# Fitting a helical minibinder to ribosome-binding factor A

The surface covered by this binder ran along a helix near the target's C-terminus and spread onto neighboring strands and loops. It offered a hydrophobic center bordered by polar and charged side chains. The target was ribosome-binding factor A from Clostridium kluyveri, and the binder was a 75-residue protein with three helices.

Target sequence: MTNYRSGRINEEMKREISNIIRNDMKDPRLSAMVSVTKVDVTKDQKYAKVFVSIYGEDKSKDDTFQVLKSSESFIRREVGHRVKLRNTPEIIIEMDNTIEYGMHINELLHKIKENEKHDNE

Starting binder sequence: SEEDAKLDALVDELAAELLKYFGDIEDVIMFLEWYLREYEKRLKKVKNPKRRRRIRRIIRRIKKQLRILRAMRDQ

Computed backbone of the complex, before any changes:
């Protein structure tokens, strides 16, 4: 085991949690795109704050966040199988409120959709 | 056409912005794979021929960006 692990644990948790969300959660309400932007595991490993940006239509984003919050225990259990930690931390899903970051991406998604729909121009 | 060039430019810009804001090329690829699946679903629902042509063009451009990104990752 490595002794200088806070960044490596956070990165490993980020990778594995991203995989769980994309591949192992089959709820049809999880219909928006989720990007795990950061994971902060506390030094005592009791908690992992999982920051997400969510992309898509407003209703899909809301549904997706609710599914993520209701699935924190599932994600914790799956993490426990995939990441070697002394204790599997409790998962806390939080929105990444970097507005400019998410606004640029969502604006482009909107522009593409609007240009797809334009029949008269 | 000018409309086609605009659609292509918007998809290219999306890929560029994703690379700028996401710290991992795998995340950009996965975003575009999700986006591709969304447009493939949309193609099944949309009936208007002009919109279907534009959707197919968007799909082709997303696929082109994915090929470029996968080649970048594998270097």
């Amino acid at each position: 085991m490595t002794n200088y692990r806070s960044g490596r644990i956070n990165e490993e948790m980020k990778r594995e949690i991203s995989n769980i969300i994309r591949n192992d959660m089959k709820d049809p309400r999880l219909s928006a795109m989720v990007s795990v932007t950061k994971v902060d595991v506390t030094k005592d490993q009791k908690y992992a704050k999982v920051f997400v940006s969510i992309y898509g239509e407003d209703k899909s984003k809301d549904d997706t966040f609710q599914v993520l919050k209701s699935s924190e225990s599932f994600i914790r259990r799956e993490v426990g199988h995939r990441v070697k930690l002394r204790n599997t931390p409790e998962i806390i899903i939080e929105m990444d409120n970097t507005i400019e970051y998410g606004m640029h991406i969502n604006e482009l998604l909107h522009k593409i959709k609007e240009n797809e729909k334009h029949d008269n121009e | 056409s000018e409309e086609d060039a605009k659609l292509d430019a918007l998809v290219d810009e999306l890929a560029a912005e994703l690379l700028k804001y996401f710290g991992d090329i795998e995340d950009v690829i996965m975003f575009l794979e999700w986006y591709l699946r969304e447009y493939e679903k949309r193609l099944k629902k949309v009936k208007n021929p002009k919109r279907r042509r534009r959707i197919r063009r968007i799909i082709r451009r997303i696929k082109k960006q994915l090929r470029i990104l996968r080649a970048m990752r594998d270097q």

All structures and binding effects described here were computed, and none was measured in a laboratory. Each variant carried one mutation in the binder and was compared with the parent, meaning the best design up to that point.

## The ends of the binder

E3->M made predicted binding no different, and the starting design remained the parent. In helix 1, the binder's E3 had only grazed target E121. Methionine brushed target N115, H118, N120 and E121 without settling against any of them. Elsewhere, binder M30 picked up target M33 and binder R42 picked up target K113, but these additions brought no clear benefit.

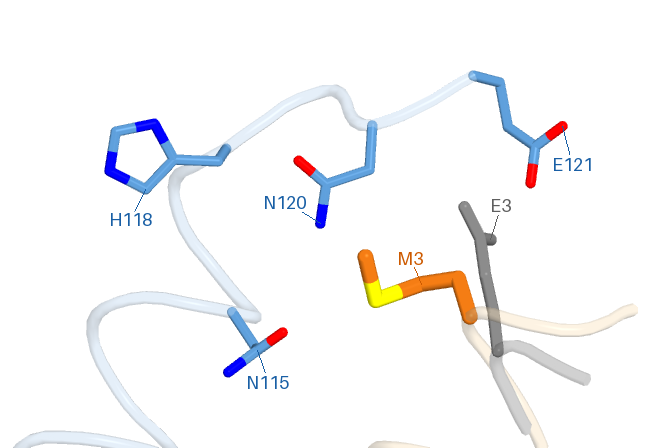
E3->M near target N115, H118, N120 and E121, with the old side chain in gray, the new one in orange and target residues in blue. Dashes in these pictures mark polar contacts in a single prediction; the discussion ignores those that don't recur across predictions.

When K6->E was applied, the modelled grip on the target persisted essentially unchanged, and the mutation was not kept. Both lysine and glutamate lay against target N115 from this position in helix 1. Asparagine is uncharged, which may explain why reversing the charge beside it mattered so little.

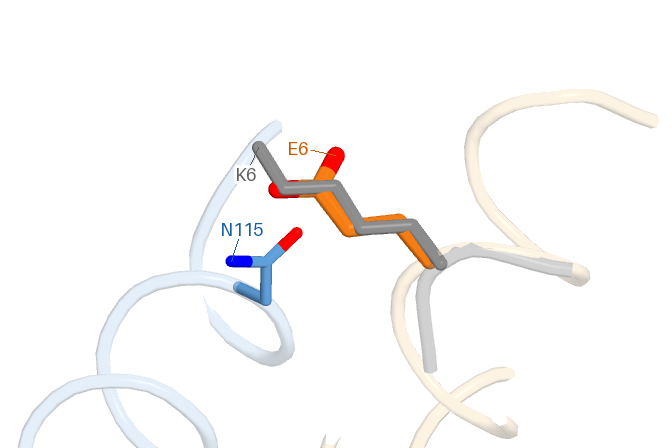
K6->E beside target N115.

Introduced into the binder, M72->E gave an improved predicted affinity, and this variant became the parent. Neither residue made a steady contact with the target from this position in helix 3, so the contacts did not explain the gain. Glutamate generally suits an exposed helix surface, and an effect on the binder's own fold or overall charge was possible, though unproven.

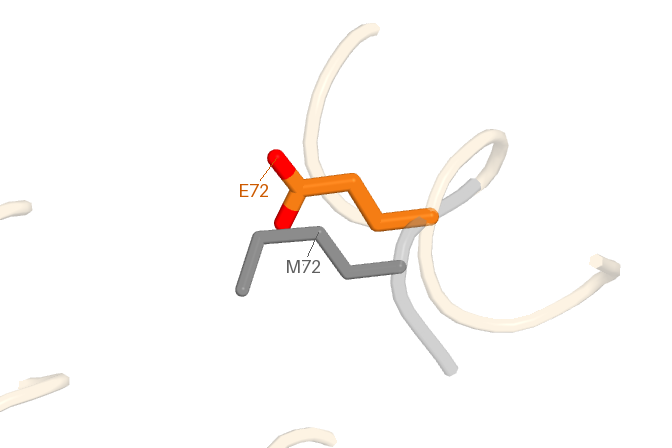
M72->E, with no target residue close enough to be drawn.

Taken on its own, E3->A appeared binding-neutral in the prediction and was left behind. In the new parent, binder E3 made only a glancing contact with target N120, and alanine did the same. Removing the charge and most of the side chain at no apparent cost suggested that this glutamate contributed little to the interface.

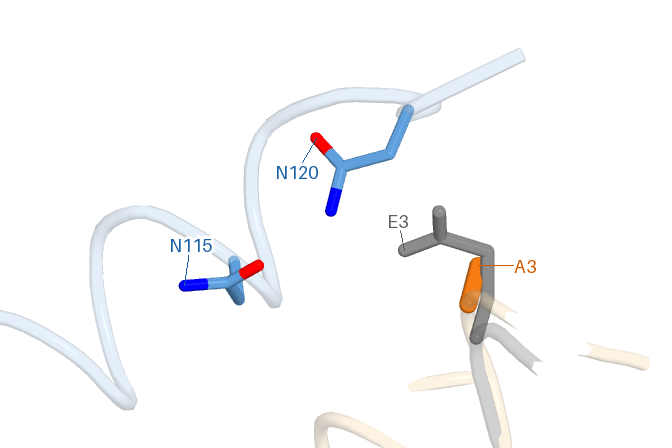
E3->A near target N115 and N120.

## Helix 2 against the target's strands and R22

M30->Y was predicted to bind better than the parent and was carried forward alongside E72. In helix 2, methionine had rested against target R22. Tyrosine kept that contact, added a hydrogen bond to the backbone of R22 and also reached target M33. Binder W34 gained contact with target L109 and binder R54 with target H118, while binder F22 lost target S35. A broad aromatic ring can lie along an arginine and meet a methionine at once, so wider coverage of this patch was a plausible reason for the gain.

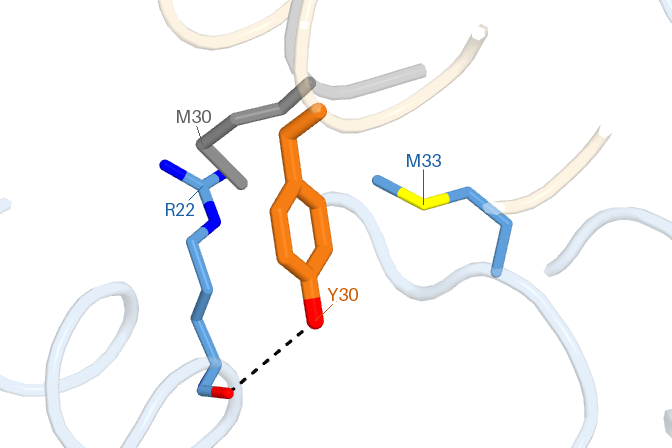
M30->Y with target R22 and M33.

F31->L made predicted binding far weaker, and the parent stood. From helix 2, phenylalanine had spanned target M33 and Y55 in the strands and target I105 and L109 in the helix. Leucine met only target M33 and S35.

The surroundings shifted too. Binder L14 lost target I105, and target R22 lost both its salt bridge to binder D27 and its backbone hydrogen bond to binder Y30. New contacts from binder Y30 to target S18, and a salt bridge from binder E33 to target R22, did not compensate. Leucine is hydrophobic, but it apparently lacked the reach and flat shape needed to join the two parts of the site.

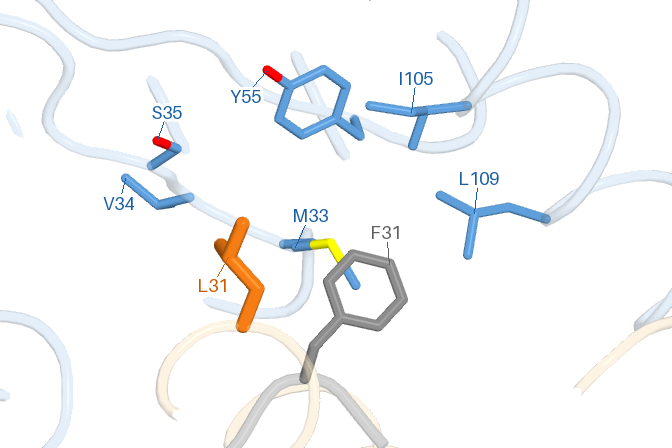
F31->L among target M33, V34, S35, Y55, I105 and L109.

When F31->A was applied, the computed interaction with the target also weakened greatly, and phenylalanine was retained. Alanine kept target M33 but gave up Y55, I105 and L109. Binder W34 and Y35 found new contacts with target S31 and M33, respectively, yet binder L10 lost target N115, binder L14 lost target I105, and the salt bridge from binder D27 to target R22 broke again. Two smaller side chains had now produced similar losses, suggesting that the ring helped position the neighboring contacts as well as supplying its own.

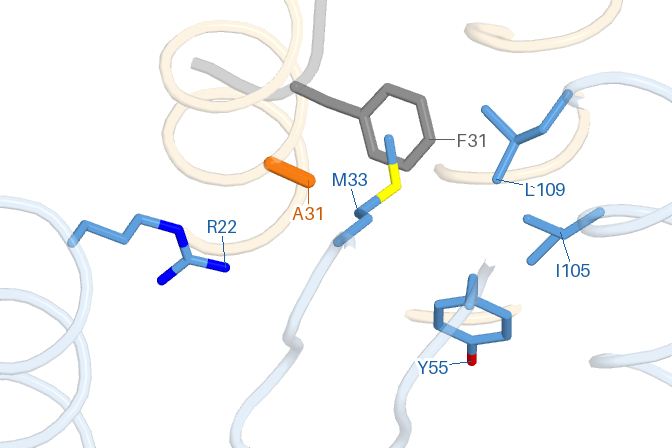
F31->A with target R22, M33, Y55, I105 and L109.

Taken alone, Y30->K appeared to disfavor binding in the model and was not adopted. Lysine still lay against target R22, but it lacked tyrosine's backbone hydrogen bond and its contact with target M33. The contacts that binder W34 and R54 had gained with tyrosine disappeared, as did that between binder L14 and target I105, although binder F22 recovered target S35. The likely costs were the missing ring and a positive charge placed beside an arginine.

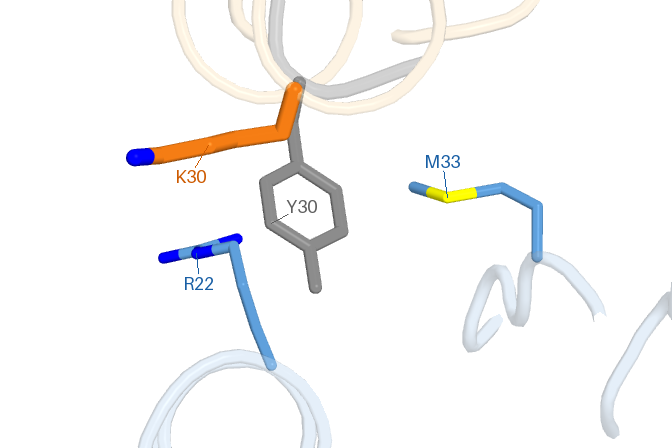
Y30->K beside target R22 and M33.

## Helix 1 along the target's hydrophobic stripe

L14->N was expected to bind far worse than the parent and was discarded. Leucine had sat in the middle of helix 1 against target I105, L108, L109 and I112, a nonpolar stripe on one face of the target helix. With asparagine, the binder could not be placed reliably on the target, so no new contacts could be read. Burying an amide strips away its water, and these target side chains offered no hydrogen bonds in return, which probably accounted for the loss.

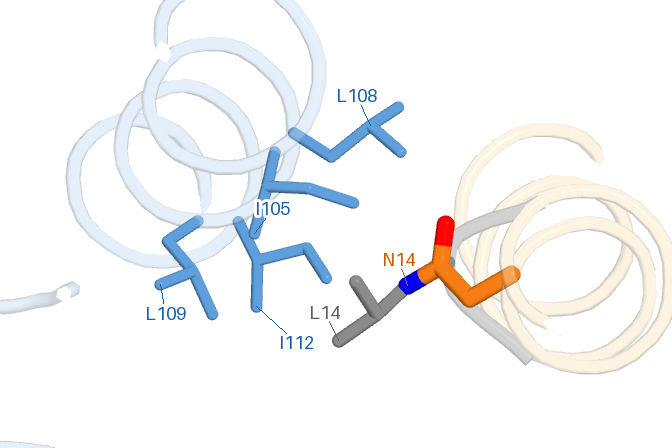
L14->N with target I105, L108, L109 and I112.

Y21->V made predicted binding stronger and joined Y30 and E72 in the parent. Just before this mutation, the tyrosine near the end of helix 1 had rested on target Y101 alone, whereas valine met both Y101 and I105. Binder F22 also regained target S35. A compact, branched side chain may have fitted more closely against the target helix.

There were losses as well: binder L14 left target I105, binder W34 left target L109, and binder Y30 gave up its hydrogen bond to the backbone of target R22. The design improved despite this, which suggested that the hydrogen bond was dispensable.

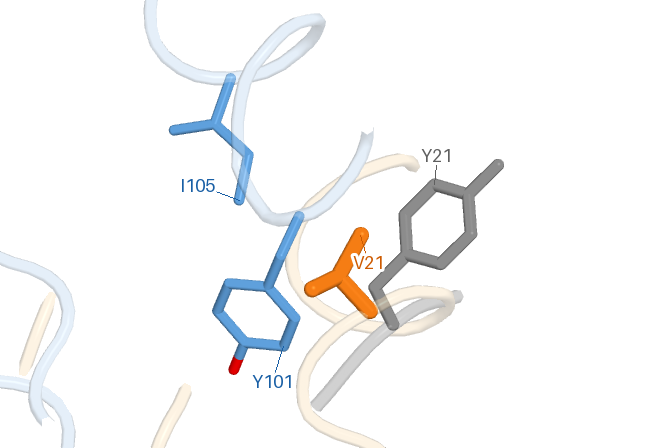
Y21->V beside target Y101 and I105.

## The rim around target E116 and the tail

Introduced into helix 2, R42->N compromised the predicted affinity, so arginine stayed. Binder R42 had lain against target E116 and formed a salt bridge with it, while also sitting near the like charge of target K113. Asparagine removed that repulsion but made only a hydrogen bond to E116. Binder Y39 gained packing and a hydrogen bond with the same glutamate, binder R51 came close to target K113, and binder F22 lost target S35. The charged pair seemed to be worth more than the neutral hydrogen bonds that replaced it.

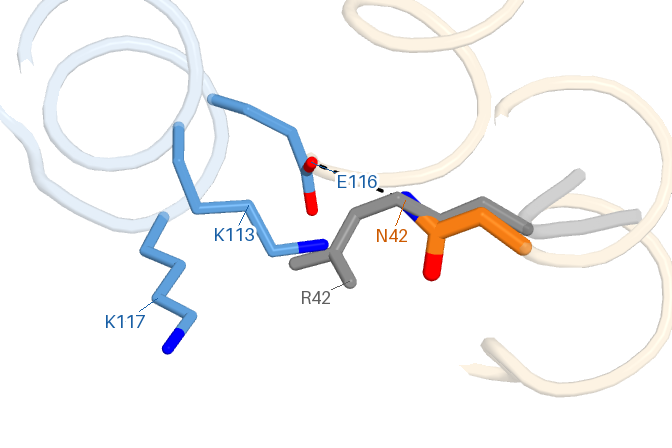
R42->N with target K113, E116 and K117.

By itself, R51->V appeared to leave modelled binding about the same, and it was not carried forward. This arginine in helix 3 had formed a salt bridge with target E116 and leaned on target K117, while valine met target N120 instead. Binder Y39 gained a hydrogen bond to target E116, binder I58 lost contact with that residue, and binder R42 was no longer close to target K113. These changes may have offset one another, or this salt bridge may have mattered less than the one from binder R42.

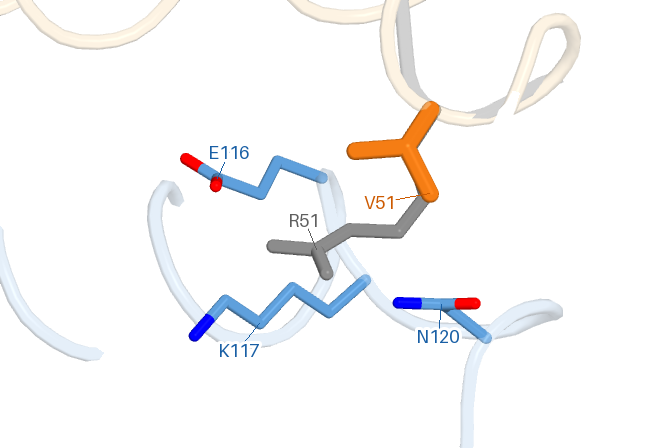
R51->V near target E116, K117 and N120.

E3->M, applied now to the parent carrying V21, Y30 and E72, was predicted to bind worse and was rejected. Glutamate had only skimmed target N115 and H118, and methionine settled against both, so the contacts offered no explanation for the decline. The same mutation had been neutral in the starting design, a reminder that an outcome on one parent need not transfer to another.

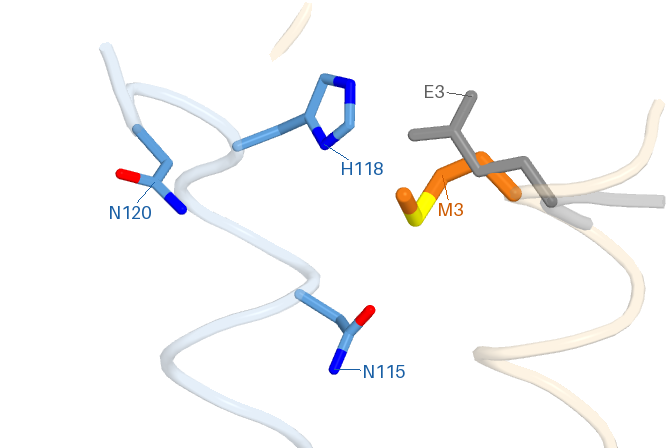
E3->M near target N115, H118 and N120.

## Helix 2 at the target's loops and strands

E38->K made computed binding weaker, leaving the parent in place. The glutamate in helix 2 had made only slight contact with target S31, and lysine found no steady partner. Binder W34, one helical turn away, lost its contacts with target Y55 and G56. The cost of reversing the charge may therefore have been indirect, arising from how the tryptophan was seated.

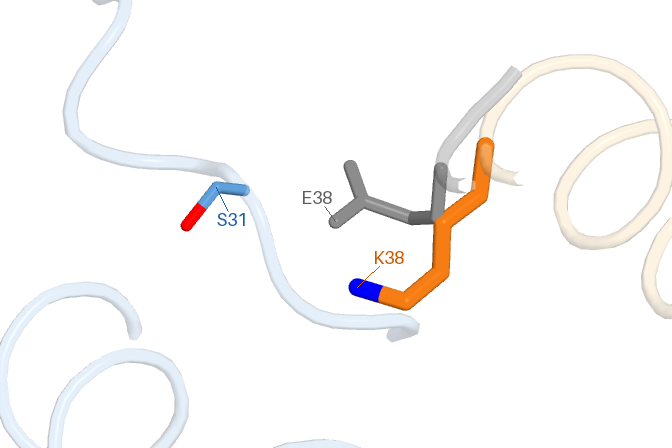
E38->K near target S31.

When F31->L was applied to this later parent, the predicted association again weakened greatly, and the mutation was dropped. As before, leucine kept target M33 and gained S35 while surrendering Y55, I105 and L109. Binder D27 switched its salt bridge from target R22 to target K14, and binder E33 took up R22. Binder Y30 lost target M33, and binder W34 lost its hydrogen bond to the backbone of target S31. The improvement in helix 1 had evidently not relieved the need for the ring.

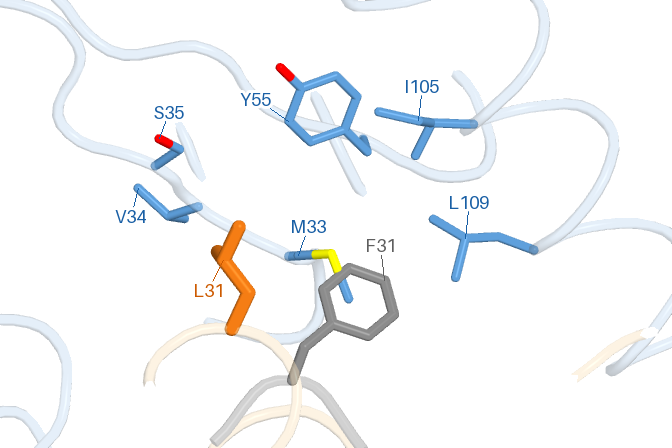
F31->L surrounded by target M33, V34, S35, Y55, I105 and L109.

Placed in the binder, E38->H gave a lower expected affinity and was not kept. Histidine lost glutamate's faint contact with target S31 and formed no lasting one of its own. Binder W34 again lost target Y55, although binder Y39 gained target I112 and binder R42 was no longer near target K113. Histidine is mostly uncharged at neutral pH, so the absence of the acidic side chain was a better common explanation for both mutations at this position than an added positive charge.

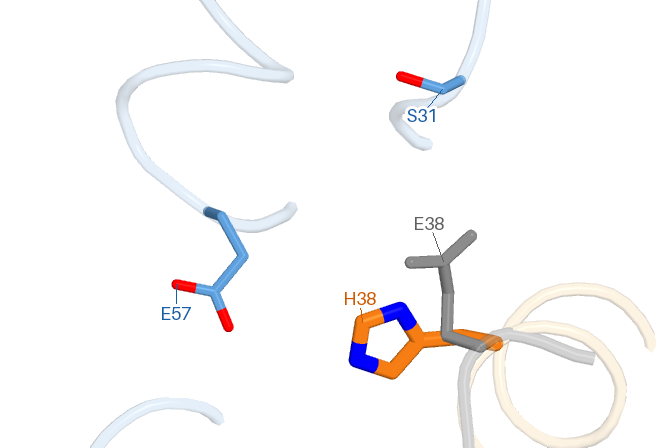
E38->H near target S31 and E57.

## The whole interface

The best design combined Y21->V, M30->Y and M72->E. It was predicted to bind far better than the starting design, and its interface was modelled with confidence.

Final binder sequence: SEEDAKLDALVDELAAELLKVFGDIEDVIYFLEWYLREYEKRLKKVKNPKRRRRIRRIIRRIKKQLRILRAERDQ

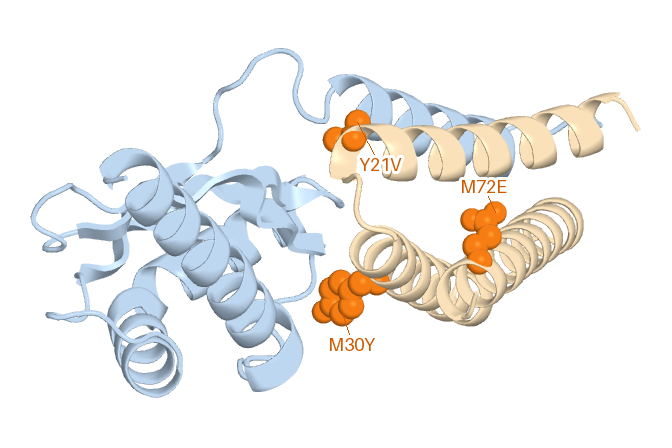
The final complex, with the target in pale blue, the binder in pale orange and the side chains that differ from the start as orange spheres.

The predictions favored a hydrophobic center carried by binder positions 14 and 31. Position 14 called for a nonpolar side chain such as leucine against target L108, L109 and I112, and position 31 for a phenylalanine ring linking target M33 and Y55 with I105 and L109. Around them, the preferred binder residues were an aromatic tyrosine at 30, covering target R22 and M33, and a compact valine at 21, against target Y101 and I105. Binder L10, W34 and Y35 extended this surface, although no variant tested them.

At the rim, the predictions favored binder R42 paired with target E116, along with glutamate at binder positions 38 and 72, even though those two made little or no direct contact. Binder positions 6 and 51 tolerated the mutations tried. The changes to avoid in the binder were a smaller side chain at 31, a polar one at 14, lysine at 30, loss of the charge at 38 or 42 and, in the improved design, methionine at 3.